# Side-chain edits at a nanobody interface with Arabidopsis OGG1

This site on OGG1, a DNA repair N-glycosylase/lyase from Arabidopsis thaliana, mixes arginines and lysines with asparagine- and glycine-rich loops and scattered hydrophobic side chains. A binder that covers it must compensate for the water it strips from charged and polar groups.

Target sequence: MKRPRPTSQPSISSTVKPPLSPPVTPILKQKLHRTGTPKWFPLKLTHTELTLPLTFPTGQTFRWKKTGAIQYSGTIGPHLVSLRQRPGDDAVSYCVHCSTSPKSAELALLDFLNAEISLAELWSDFSKKDPRFGELARHLRGARVLRQDPLECLIQFLCSSNNNIARITKMVDFVSSLGLHLGDIDGFEFHQFPSLDRLSRVSEEEFRKAGFGYRAKYITGTVNALQAKPGGGNEWLLSLRKVELQEAVAALCTLPGVGPKVAACIALFSLDQHSAIPVDTHVWQIATNYLLPDLAGAKLTPKLHGRVAEAFVSKYGEYAGWAQTLLFIAELPAQKTLLQSFSQPINKLDESAEVNETSCDTLKP

Starting nanobody: QVQLVESGGGLVQPGGSLRLSCAASGFTFSSYDMTWVRQAPGKGPEWIATIGTAGDTMRDDSTKGRFTISRDNAKNTLYLQMTSLKPEDTALYYCAKEGYFDSSDYEPFDYRGPGTQVTVSS

This is the structural model for those sequences.
């Protein structure tokens, strides 16, 4: 019983890549303001509280792009922002390219960065509990856990199952293109993430043609399940910030395509569940190396998944997910190569980390 | 008994071309997405491309325009056409059957072949 929709894609042969055409949304009623010559402002976060390469290209989000040698850009709701981090500056700087207002963009950015949580305090606590963490963290300061919108986080991690970062990123770019275009930076298009209603107008077949494979069924199924939630799917997701971790995970696992690992990702990165531990084969290896050496060589099972999560919480406490995130980042190829260079007794890390690219003309203080 | 057997690798000069094949058996080939991955010595695995059941494709940007993934469902065979080969393309190339995600996501199915060596040297 199908009705024609204005969102039907007219042609796939176009050489110009038009976005799927959503109907005009209420966001246009809120008046978006584009800044022609953006000004840079300091955040109240030092380089030890936020390091952009240790926060954005690390698999917790796939919607932020490197838009310059020392610059990353992304969207937070209706706001398009850039962050930059000059060596030697006391604070990370930001600018707003598009927003409902400059003040609301700043507040959204600080909320997104979890700026009220001090890494210095967490790292000090973790280091007391585990000197190995302390040594590693000395080289990898400023790895923050973001506070993402729950729907945005959920859809991104539905794309992540049995997948690699490069493919996940292309899938997430397609999903992002369904939302309102906010601007272009450094050749990248930036969109407000699509609403639940907009996502509901994309068929399983459209996702399959876009290269999502079997994940297409889970995305459309999850969107349908969320739309059926009393009070709305966004409200239902937000309510999970106020329940215990196990209840949040159980609720999320009722959604098509969401298992314990994906649920833990959503809980950690969007639901304020700071003790959530997304367990995959990489985290399993970290756990057997750091916490559970007697289990080295064993196969990861559903029961051992819970054992790993308990071990992290027992070791690091209520912010164990933040500790695990740093340990995971340390195993990424880029950081692993960097850490190996520090195995020599040379203490010039902060001065030697300078990036020699100057492509951003708008980066003047 | 899922089996994937890659072939078509070898030694080739820079700028040359190769066509890799992956023969599949033990499952309904036409029902699964198929992927090419490569691994150079001392490096982690690198995704090249995925082709869906309807022939739709997604590719990594680093080899876009030089590598083309295709499939022949009648022959249960996956292909990778490589052109303009560079020394940096030297790696073990293997195909993988994409598993279905379920609510557990503890052990995603990841079936792959033993790979075929591609060596690009002048």
């Amino acid at each position: 019983m199908k009705r024609p929709r204005p969102t039907s894609q007219p042609s796939i042969s176009s050489t110009v890549k038009p976005p799927l055409s959503p109907p005009v949304t209420p966001i246009l009623k809120q008046k978006l303001h584009r800044t022609g010559t953006p000004k840079w402002f300091p955040l109240k976060l030092t380089h030890t509280e936020l390091t952009l390469p240790l926060t954005f290209p690390t698999g917790q989000t796939f919607r932020w792009k490197k838009t310059g040698a020392i610059q990353y850009s992304g969207t937070i709701g209706p706001h398009l922002v850039s962050l930059r981090q000059r060596p030697g500056d006391d604070a990370v700087s930001y600018c707003v390219h598009c927003s409902t207002s400059p003040k609301s963009a700043e507040l959204a950015l600080l909320d997104f960065l979890n700026a009220e949580i001090s890494l210095a305090e967490l790292w000090s606590d973790f280091s007391k509990k585990d000197p190995r963490f302390g040594e590693l963290a000395r080289h990898l300061r400023g790895a923050r856990v973001l506070r993402q919108d729950p729907l945005e986080c959920l859809i991104q991690f539905l794309c992540s199952s049995n997948n690699n970062i490069a493919r996940i990123t292309k899938m997430v770019d397609f999903v992002s293109s369904l939302g309102l275009h906010l601007g272009d930076i450094d050749g990248f298009e930036f969109h407000q993430f699509p609403s639940l209603d907009r996502l509901s107008r994309v068929s399983e077949e459209e996702f399959r043609k876009a290269g999502f494979g079997y994940r297409a069924k889970y995305i459309t199924g999850t969107v349908n399940a969320l739309q059926a939630k009393p009070g709305g799917g966004n409200e239902w997701l937000l309510s999970l910030r106020k329940v215990e971790l196990q209840e949040a995970v159980a609720a999320l696992c009722t959604l098509p395509g969401v298992g314990p690992k994906v649920a833990a990702c959503i809980a950690l990165f969007s639901l304020d569940q700071h003790s959530a531990i997304p367990v995959d084969t990489h985290v399993w290896q970290i756990a057997t190396n750091y916490l559970l050496p007697d289990l080295a060589g064993a196969k990861l099972t559903p029961k051992l998944h819970g054992r790993v999560a308990e071990a992290f919480v027992s070791k690091y406490g209520e912010y164990a997910g933040w500790a695990q995130t740093l340990l995971f980042i340390a195993e990424l190829p880029a950081q692993k190569t960097l850490l190996q260079s520090f195995s020599q007794p040379i203490n010039k890390l902060d001065e030697s980390a300078e990036v020699n690219e100057t492509s951003c003309d708008t980066l003047k203080p | 008994q899922v089996q994937l057997v890659e072939s078509g690798g070898g030694l080739v000069q820079p700028g040359g071309s190769l066509r890799l094949s992956c023969a599949a058996s033990g499952f309904t080939f036409s029902s699964y997405d198929m992927t090419w991955v490569r691994q150079a010595p001392g490096k982690g695995p690198e995704w090249i491309a995925t082709i869906g059941t309807a022939g739709d494709t997604m590719r990594d940007d680093s080899t876009k325009g030089r590598f083309t993934i295709s499939r022949d469902n009648a022959k249960n065979t996956l292909y990778l056409q490589m052109t303009s080969l560079k020394p940096e393309d030297t790696a073990l190339y293997y195909c993988a059957k994409e598993g279905y995600f379920d609510s557990s996501d503890y052990e995603p199915f990841d079936y792959r072949g033993p790979g075929t060596q591609v060596t690009v040297s002048s």

Every structure and binding outcome here is computed, not measured. Numbering is sequential along each chain, without an antibody scheme. Each mutant is made from, and compared with, the best design so far, called the incumbent. All edits are in the binder.

## Phe101Tyr + Ser104Ala

Predicted affinity decreases with Phe101Tyr + Ser104Ala. In the starting CDR3, Phe101 rests against target Ser161, Tyr214, Tyr218 and Gly257, with a backbone hydrogen bond to Tyr218, while binder Ser104 only grazes target Gly259 and Pro260. The mutant cannot be placed reliably, so its contacts offer no explanation.

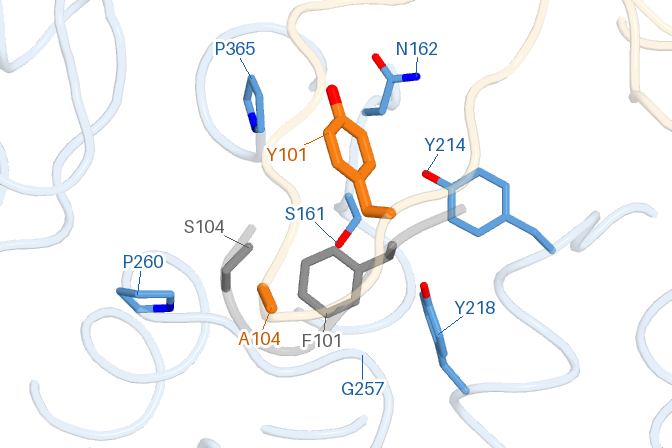
Phe101Tyr + Ser104Ala is shown with old side chains gray, new ones orange and target residues, including Tyr214, Tyr218 and Pro260, blue. The close-ups each come from a single predicted structure, whose polar contacts are dashed; a bond that most other predictions lack is treated as absent in the text.

## Phe101Thr + Ser103Tyr + Glu107Gln

Phe101Thr + Ser103Tyr + Glu107Gln is predicted to be damaging. In the incumbent's CDR3, Ser103 brushes target Val258 to Pro260, and Glu107 brushes target Leu300. Losing the more engaged Phe101 ring is a plausible cause, but the new pose is uncertain and no edit is isolated.

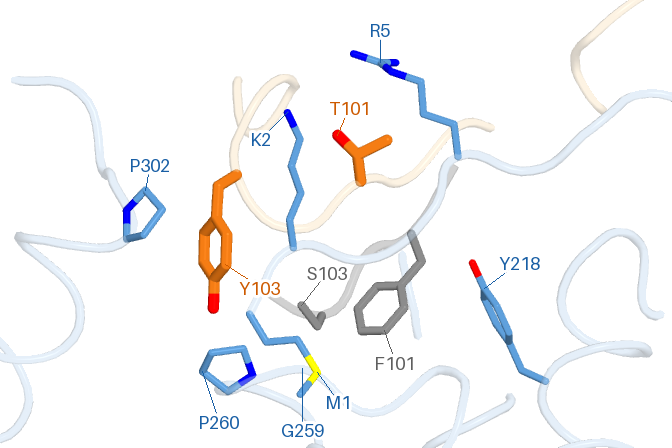
Phe101Thr and Ser103Tyr appear with target residues including Tyr218, Gly259 and Pro260.

## Phe101Tyr + Ser103Thr

Phe101Tyr + Ser103Thr is far inferior by the score. It adds a hydroxyl to the packed ring and a methyl to a peripheral serine. No dependable pose emerges to explain why such small additions cost so much.

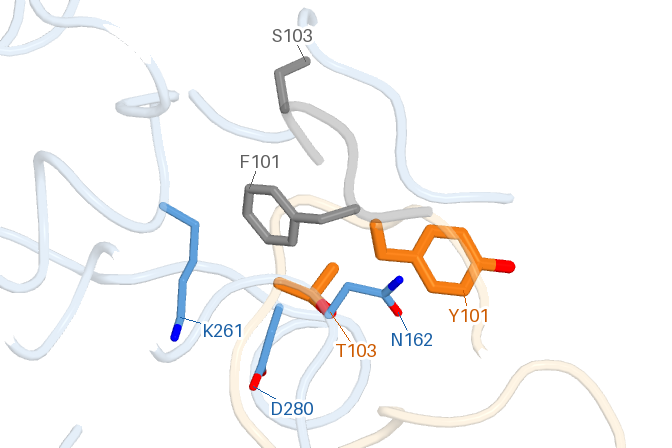
Phe101Tyr + Ser103Thr is shown with target Asn162, Lys261 and Asp280, the old binder overlaid on the new pose.

## Phe101Ser

Phe101Ser alone decreases predicted affinity. Serine cannot fill the ring's space beside target Tyr214 and Tyr218, and the mutant's placement is again uncertain. The starting pose appears to depend on this aromatic packing.

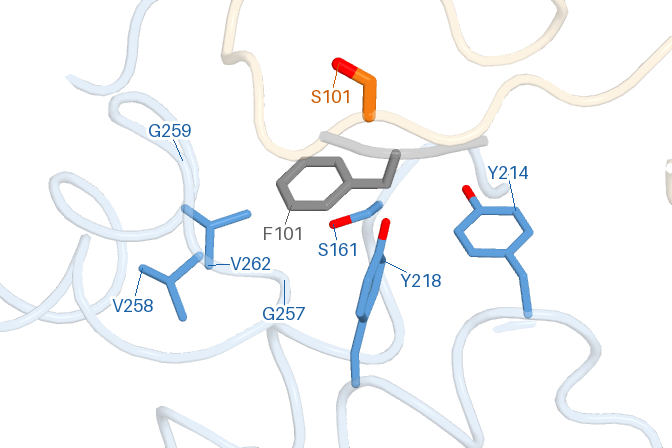
Phe101Ser appears with target residues including Ser161, Tyr214 and Tyr218.

## Asp33Glu + Phe101Ser + Phe109Trp

Asp33Glu + Phe101Ser + Phe109Trp is predicted to be advantageous and becomes the incumbent. In CDR1, Asp33 forms a salt bridge with target Arg167, whereas the longer Glu33 reaches Arg215 too. In CDR3, Ser101 retains packing against target Tyr214, and Trp109 lies against target Asn164, where Phe109 only skims target Asn162.

The pose shifts: binder Glu107 gains a hydrogen bond to target Thr281, and binder Glu98 loses its bridges to both arginines. The accompanying edits apparently offset the loss of Phe101, though their contributions cannot be separated.

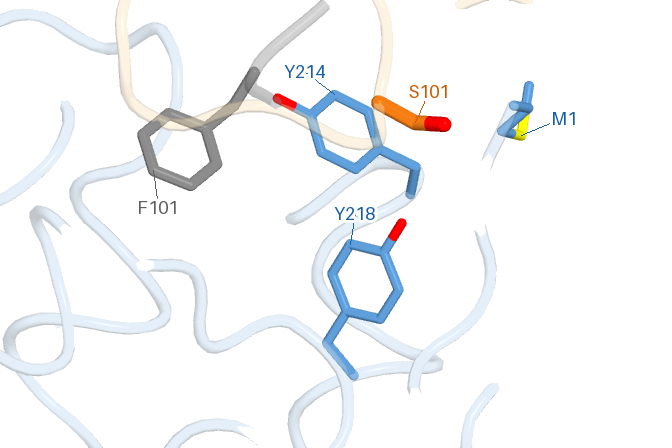
Phe101Ser is shown with target Met1, Tyr214 and Tyr218, the old binder overlaid on the new pose.

## Lys97Arg + Trp109Phe

Predicted affinity decreases sharply with Lys97Arg + Trp109Phe. Neither side chain at CDR3 position 97 holds a steady contact. Phe109 trades the tryptophan's packing against target Asn164 for glancing contacts with Thr281 and Glu357, and binder Glu107 loses its hydrogen bond as the pose moves. The larger ring may help anchor the loop, but either edit could be responsible.

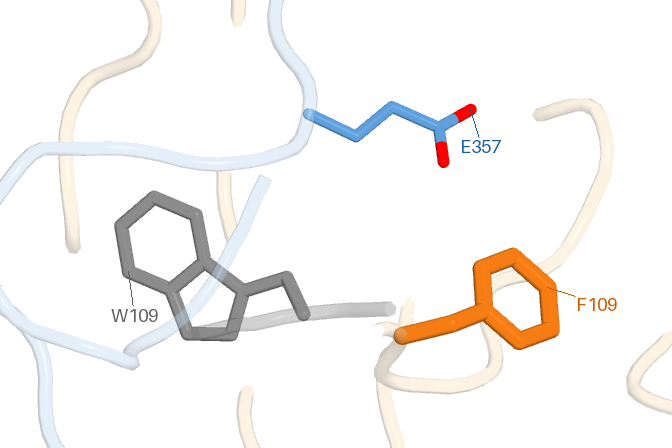
Trp109Phe is shown with target Glu357, the old binder overlaid on the new pose.

## Gly52Thr + Tyr100Gln

Gly52Thr + Tyr100Gln is far superior by the score, and both edits are carried forward. In CDR2, Gly52 has no stable contact, whereas Thr52 settles against target Gly211 and Gly213. CDR3 position 100 keeps its backbone hydrogen bond to target Asn162, and in the adjusted pose binder Asp56 gains a salt bridge with target Lys209. Threonine plausibly fills space over the glycines, although its effect is not isolated.

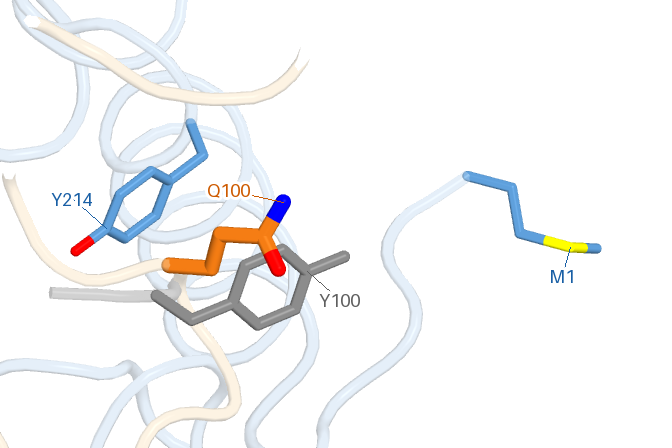
Tyr100Gln appears with target Met1 and Tyr214.

## Lys97Arg + Ser104Gly

Lys97Arg + Ser104Gly is predicted to be severely damaging. Neither position engages the target in the incumbent, and afterwards Arg97 merely grazes target Pro365. The binder nevertheless moves, losing hydrogen bonds from its Gln100 to target Asn162 and from its Glu107 to target Thr281. Both mutants containing Arg97 fare badly, suggesting an indirect effect on CDR3 shape.

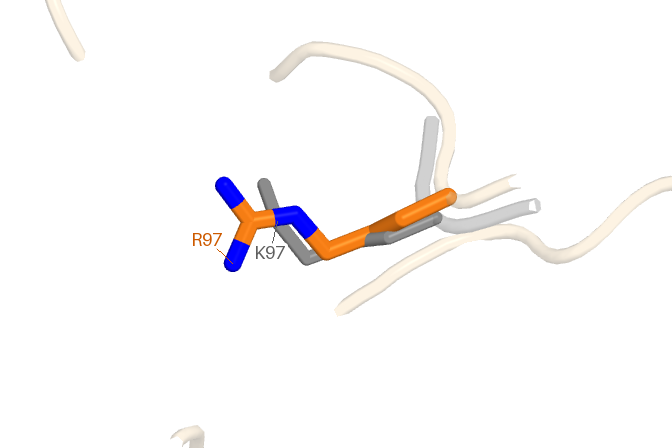
Lys97Arg is shown with no target residue near enough to draw.

## Glu33Tyr + Asp56Tyr

Glu33Tyr + Asp56Tyr greatly decreases predicted affinity. Tyr33 hydrogen-bonds to the backbone of target Arg208 and Gly213, and binder Tyr56 leans on target Lys209, but the salt bridges from both positions vanish. Although binder Glu98 regains target Arg167 in the shifted pose, neutral rings seem poor substitutes for carboxylates on this basic patch.

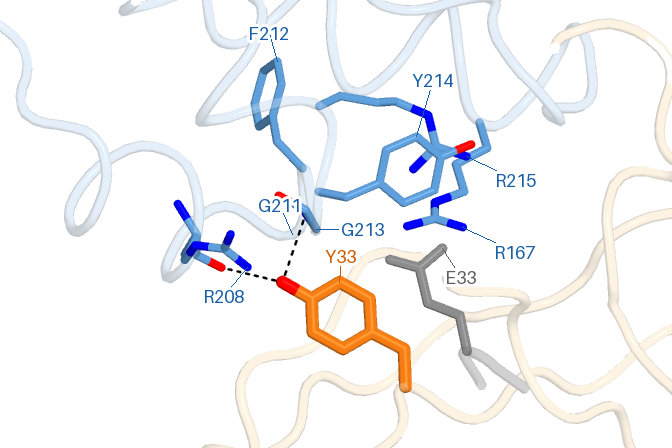
Glu33Tyr appears with target residues including Arg167, Arg208, Gly213 and Arg215.

## Ser103Trp + Trp109Phe

Ser103Trp + Trp109Phe is inferior by the score. Ser103 only brushes target Asn162, whereas Trp103 packs against target Gly259, Pro260 and Pro302. However, binder position 109 again loses target Asn164, and the hydrogen bond from binder Glu107 disappears. These losses may outweigh the new packing.

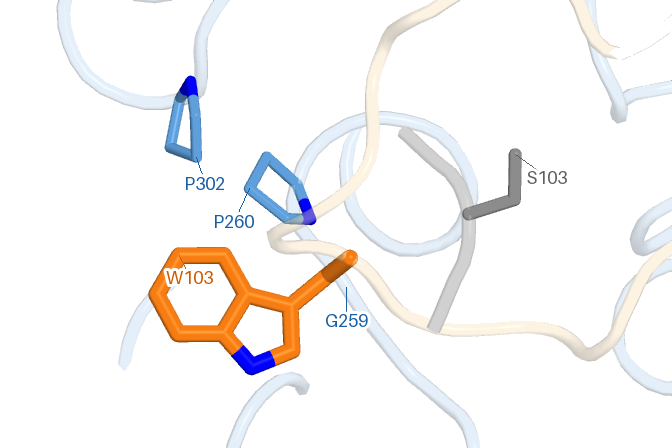
Ser103Trp is shown with target Gly259, Pro260 and Pro302, the old binder overlaid on the new pose.

## Arg59Tyr + Glu98Gln + Ser103Phe

Predicted affinity increases slightly with Arg59Tyr + Glu98Gln + Ser103Phe, making this mutant the incumbent. CDR2 position 59 skims target Lys170 before and after. Binder Gln98, whose amide can donate a hydrogen bond, turns a faint contact into a bond with the backbone of target Asn162. Binder Phe103 finds a largely nonpolar surface on target Leu300, Thr301 and Pro302.

The accompanying shift costs binder Gln100 its backbone bond and brings framework Lys64 near target Lys170, which may limit the gain.

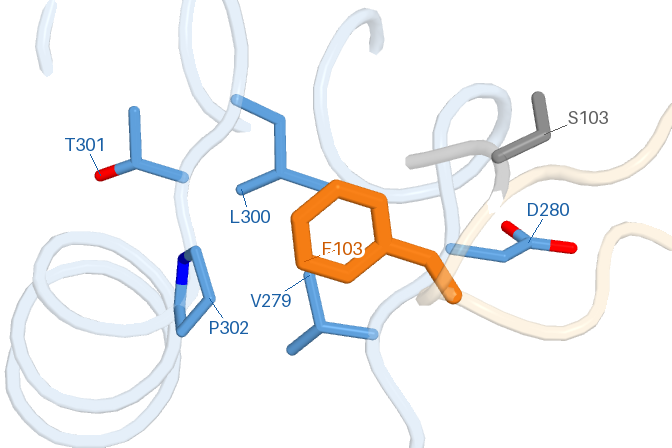
Ser103Phe is shown with target residues including Leu300, Thr301 and Pro302, the old binder overlaid on the new pose.

## Met58Asp + Gly99His

Met58Asp + Gly99His is predicted to be highly damaging. In the incumbent, CDR2 Met58 nestles against target Lys170, Met171 and Gly211, while CDR3 Gly99 lightly touches target Asn162. Burying a carboxylate could be costly, as could restricting a flexible glycine, but no reliable pose is available to distinguish these explanations.

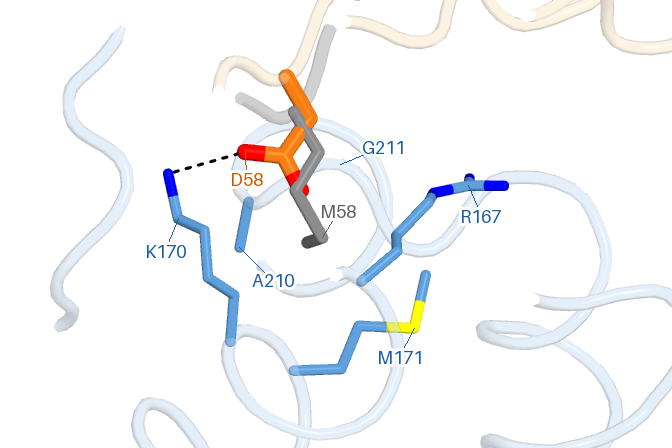
Met58Asp appears with target residues including Lys170, Met171 and Gly211.

## Ser104Gly + Tyr106Phe

Ser104Gly + Tyr106Phe is predicted to be tolerated, without displacing the incumbent. Gly104 keeps the backbone hydrogen bond to target Lys261 but loses packing against Ser161. In CDR3, Tyr106 bonds to the backbone of target Gly59 and contacts Phe62, Ile168 and Phe328. Lacking the hydroxyl, Phe106 retains target Phe328 and meets His282 and the C-terminal tail in a shifted pose, perhaps an even exchange.

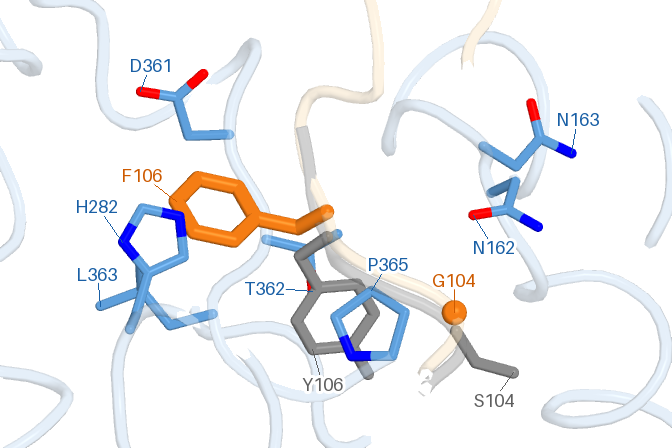
Ser104Gly + Tyr106Phe appears with target residues including Asn162, His282 and Leu363.

## Ser104Gly

Ser104Gly alone leaves predicted affinity essentially unchanged and is not retained. The bond to target Lys261 survives, as it needs no side chain. As the pose adjusts, binder Gln98 loses its bond to target Asn162 while binder Asp105 gains a backbone pairing there. This tolerance casts further suspicion on Lys97Arg in the earlier pair, although the incumbent differs.

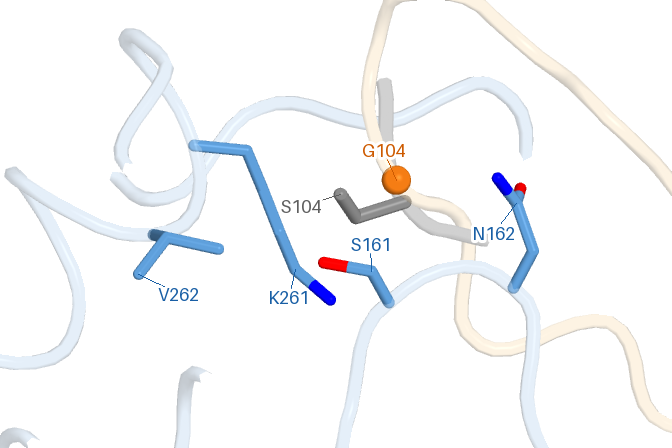
Ser104Gly appears with target Ser161, Asn162, Lys261 and Val262.

## Asp102Glu + Tyr106Phe + Tyr111Val

Asp102Glu + Tyr106Phe + Tyr111Val is about level by the score, so the incumbent stands. CDR3 position 102 gains only a faint contact with target Pro302, and position 111 stays unengaged. Phe106 loses the bond to target Gly59 but packs against Ile165, Phe328 and Leu332, and its backbone bonds to target Asp280. The hydroxyl again appears dispensable.

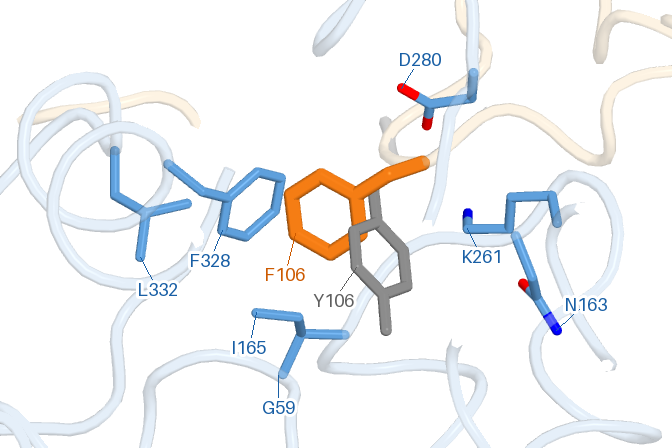
Tyr106Phe appears with target residues including Ile165, Asp280, Phe328 and Leu332.

## The resulting design and the site's preferences

The best design carries Asp33Glu + Gly52Thr + Arg59Tyr + Glu98Gln + Tyr100Gln + Phe101Ser + Ser103Phe + Phe109Trp. It is far superior to the start by the score, and its interface is predicted with confidence.

Final sequence: QVQLVESGGGLVQPGGSLRLSCAASGFTFSSYEMTWVRQAPGKGPEWIATITTAGDTMYDDSTKGRFTISRDNAKNTLYLQMTSLKPEDTALYYCAKQGQSDFSDYEPWDYRGPGTQVTVSS

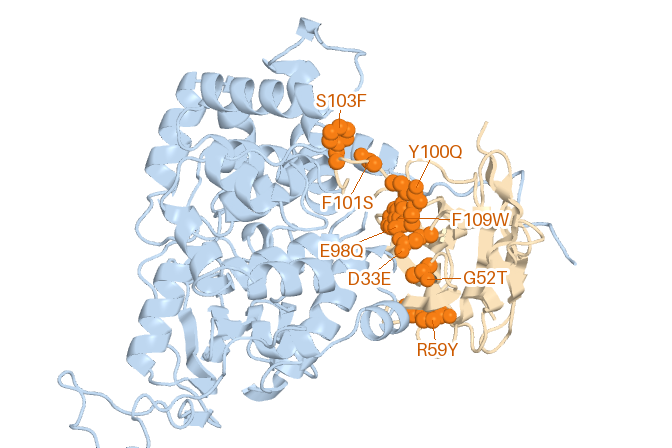
The final complex shows the target in pale blue, the binder in pale orange and side chains that differ from the start as orange spheres.

The predictions favor acidic binder residues facing the basic patch: Glu33 against target Arg167 and Arg215, Asp56 against target Lys209, and Asp61 against target Lys170. Around them they favor uncharged packing, with compact Thr52 over target Gly211 and Gly213, Met58 against target Met171, and framework Trp47 along target Ala166 and Arg167.

In CDR3, the favored model follows target Asn162 and Asn163 with hydrogen bonds from Gln98 and the backbone at positions 101, 105 and 107. Aromatic rings complete the interface: Phe103 on target Leu300 to Pro302, tyrosine or phenylalanine at 106 by target Phe328, and Trp109 on target Asn164.

The predictions disfavor tyrosines replacing the acids at binder positions 33 and 56, arginine at 97, a return to phenylalanine at 109, Met58Asp + Gly99His, and removing Phe101 without compensating edits. Most of these preferences come from combined edits, so they are firmer for the combinations than for any single residue.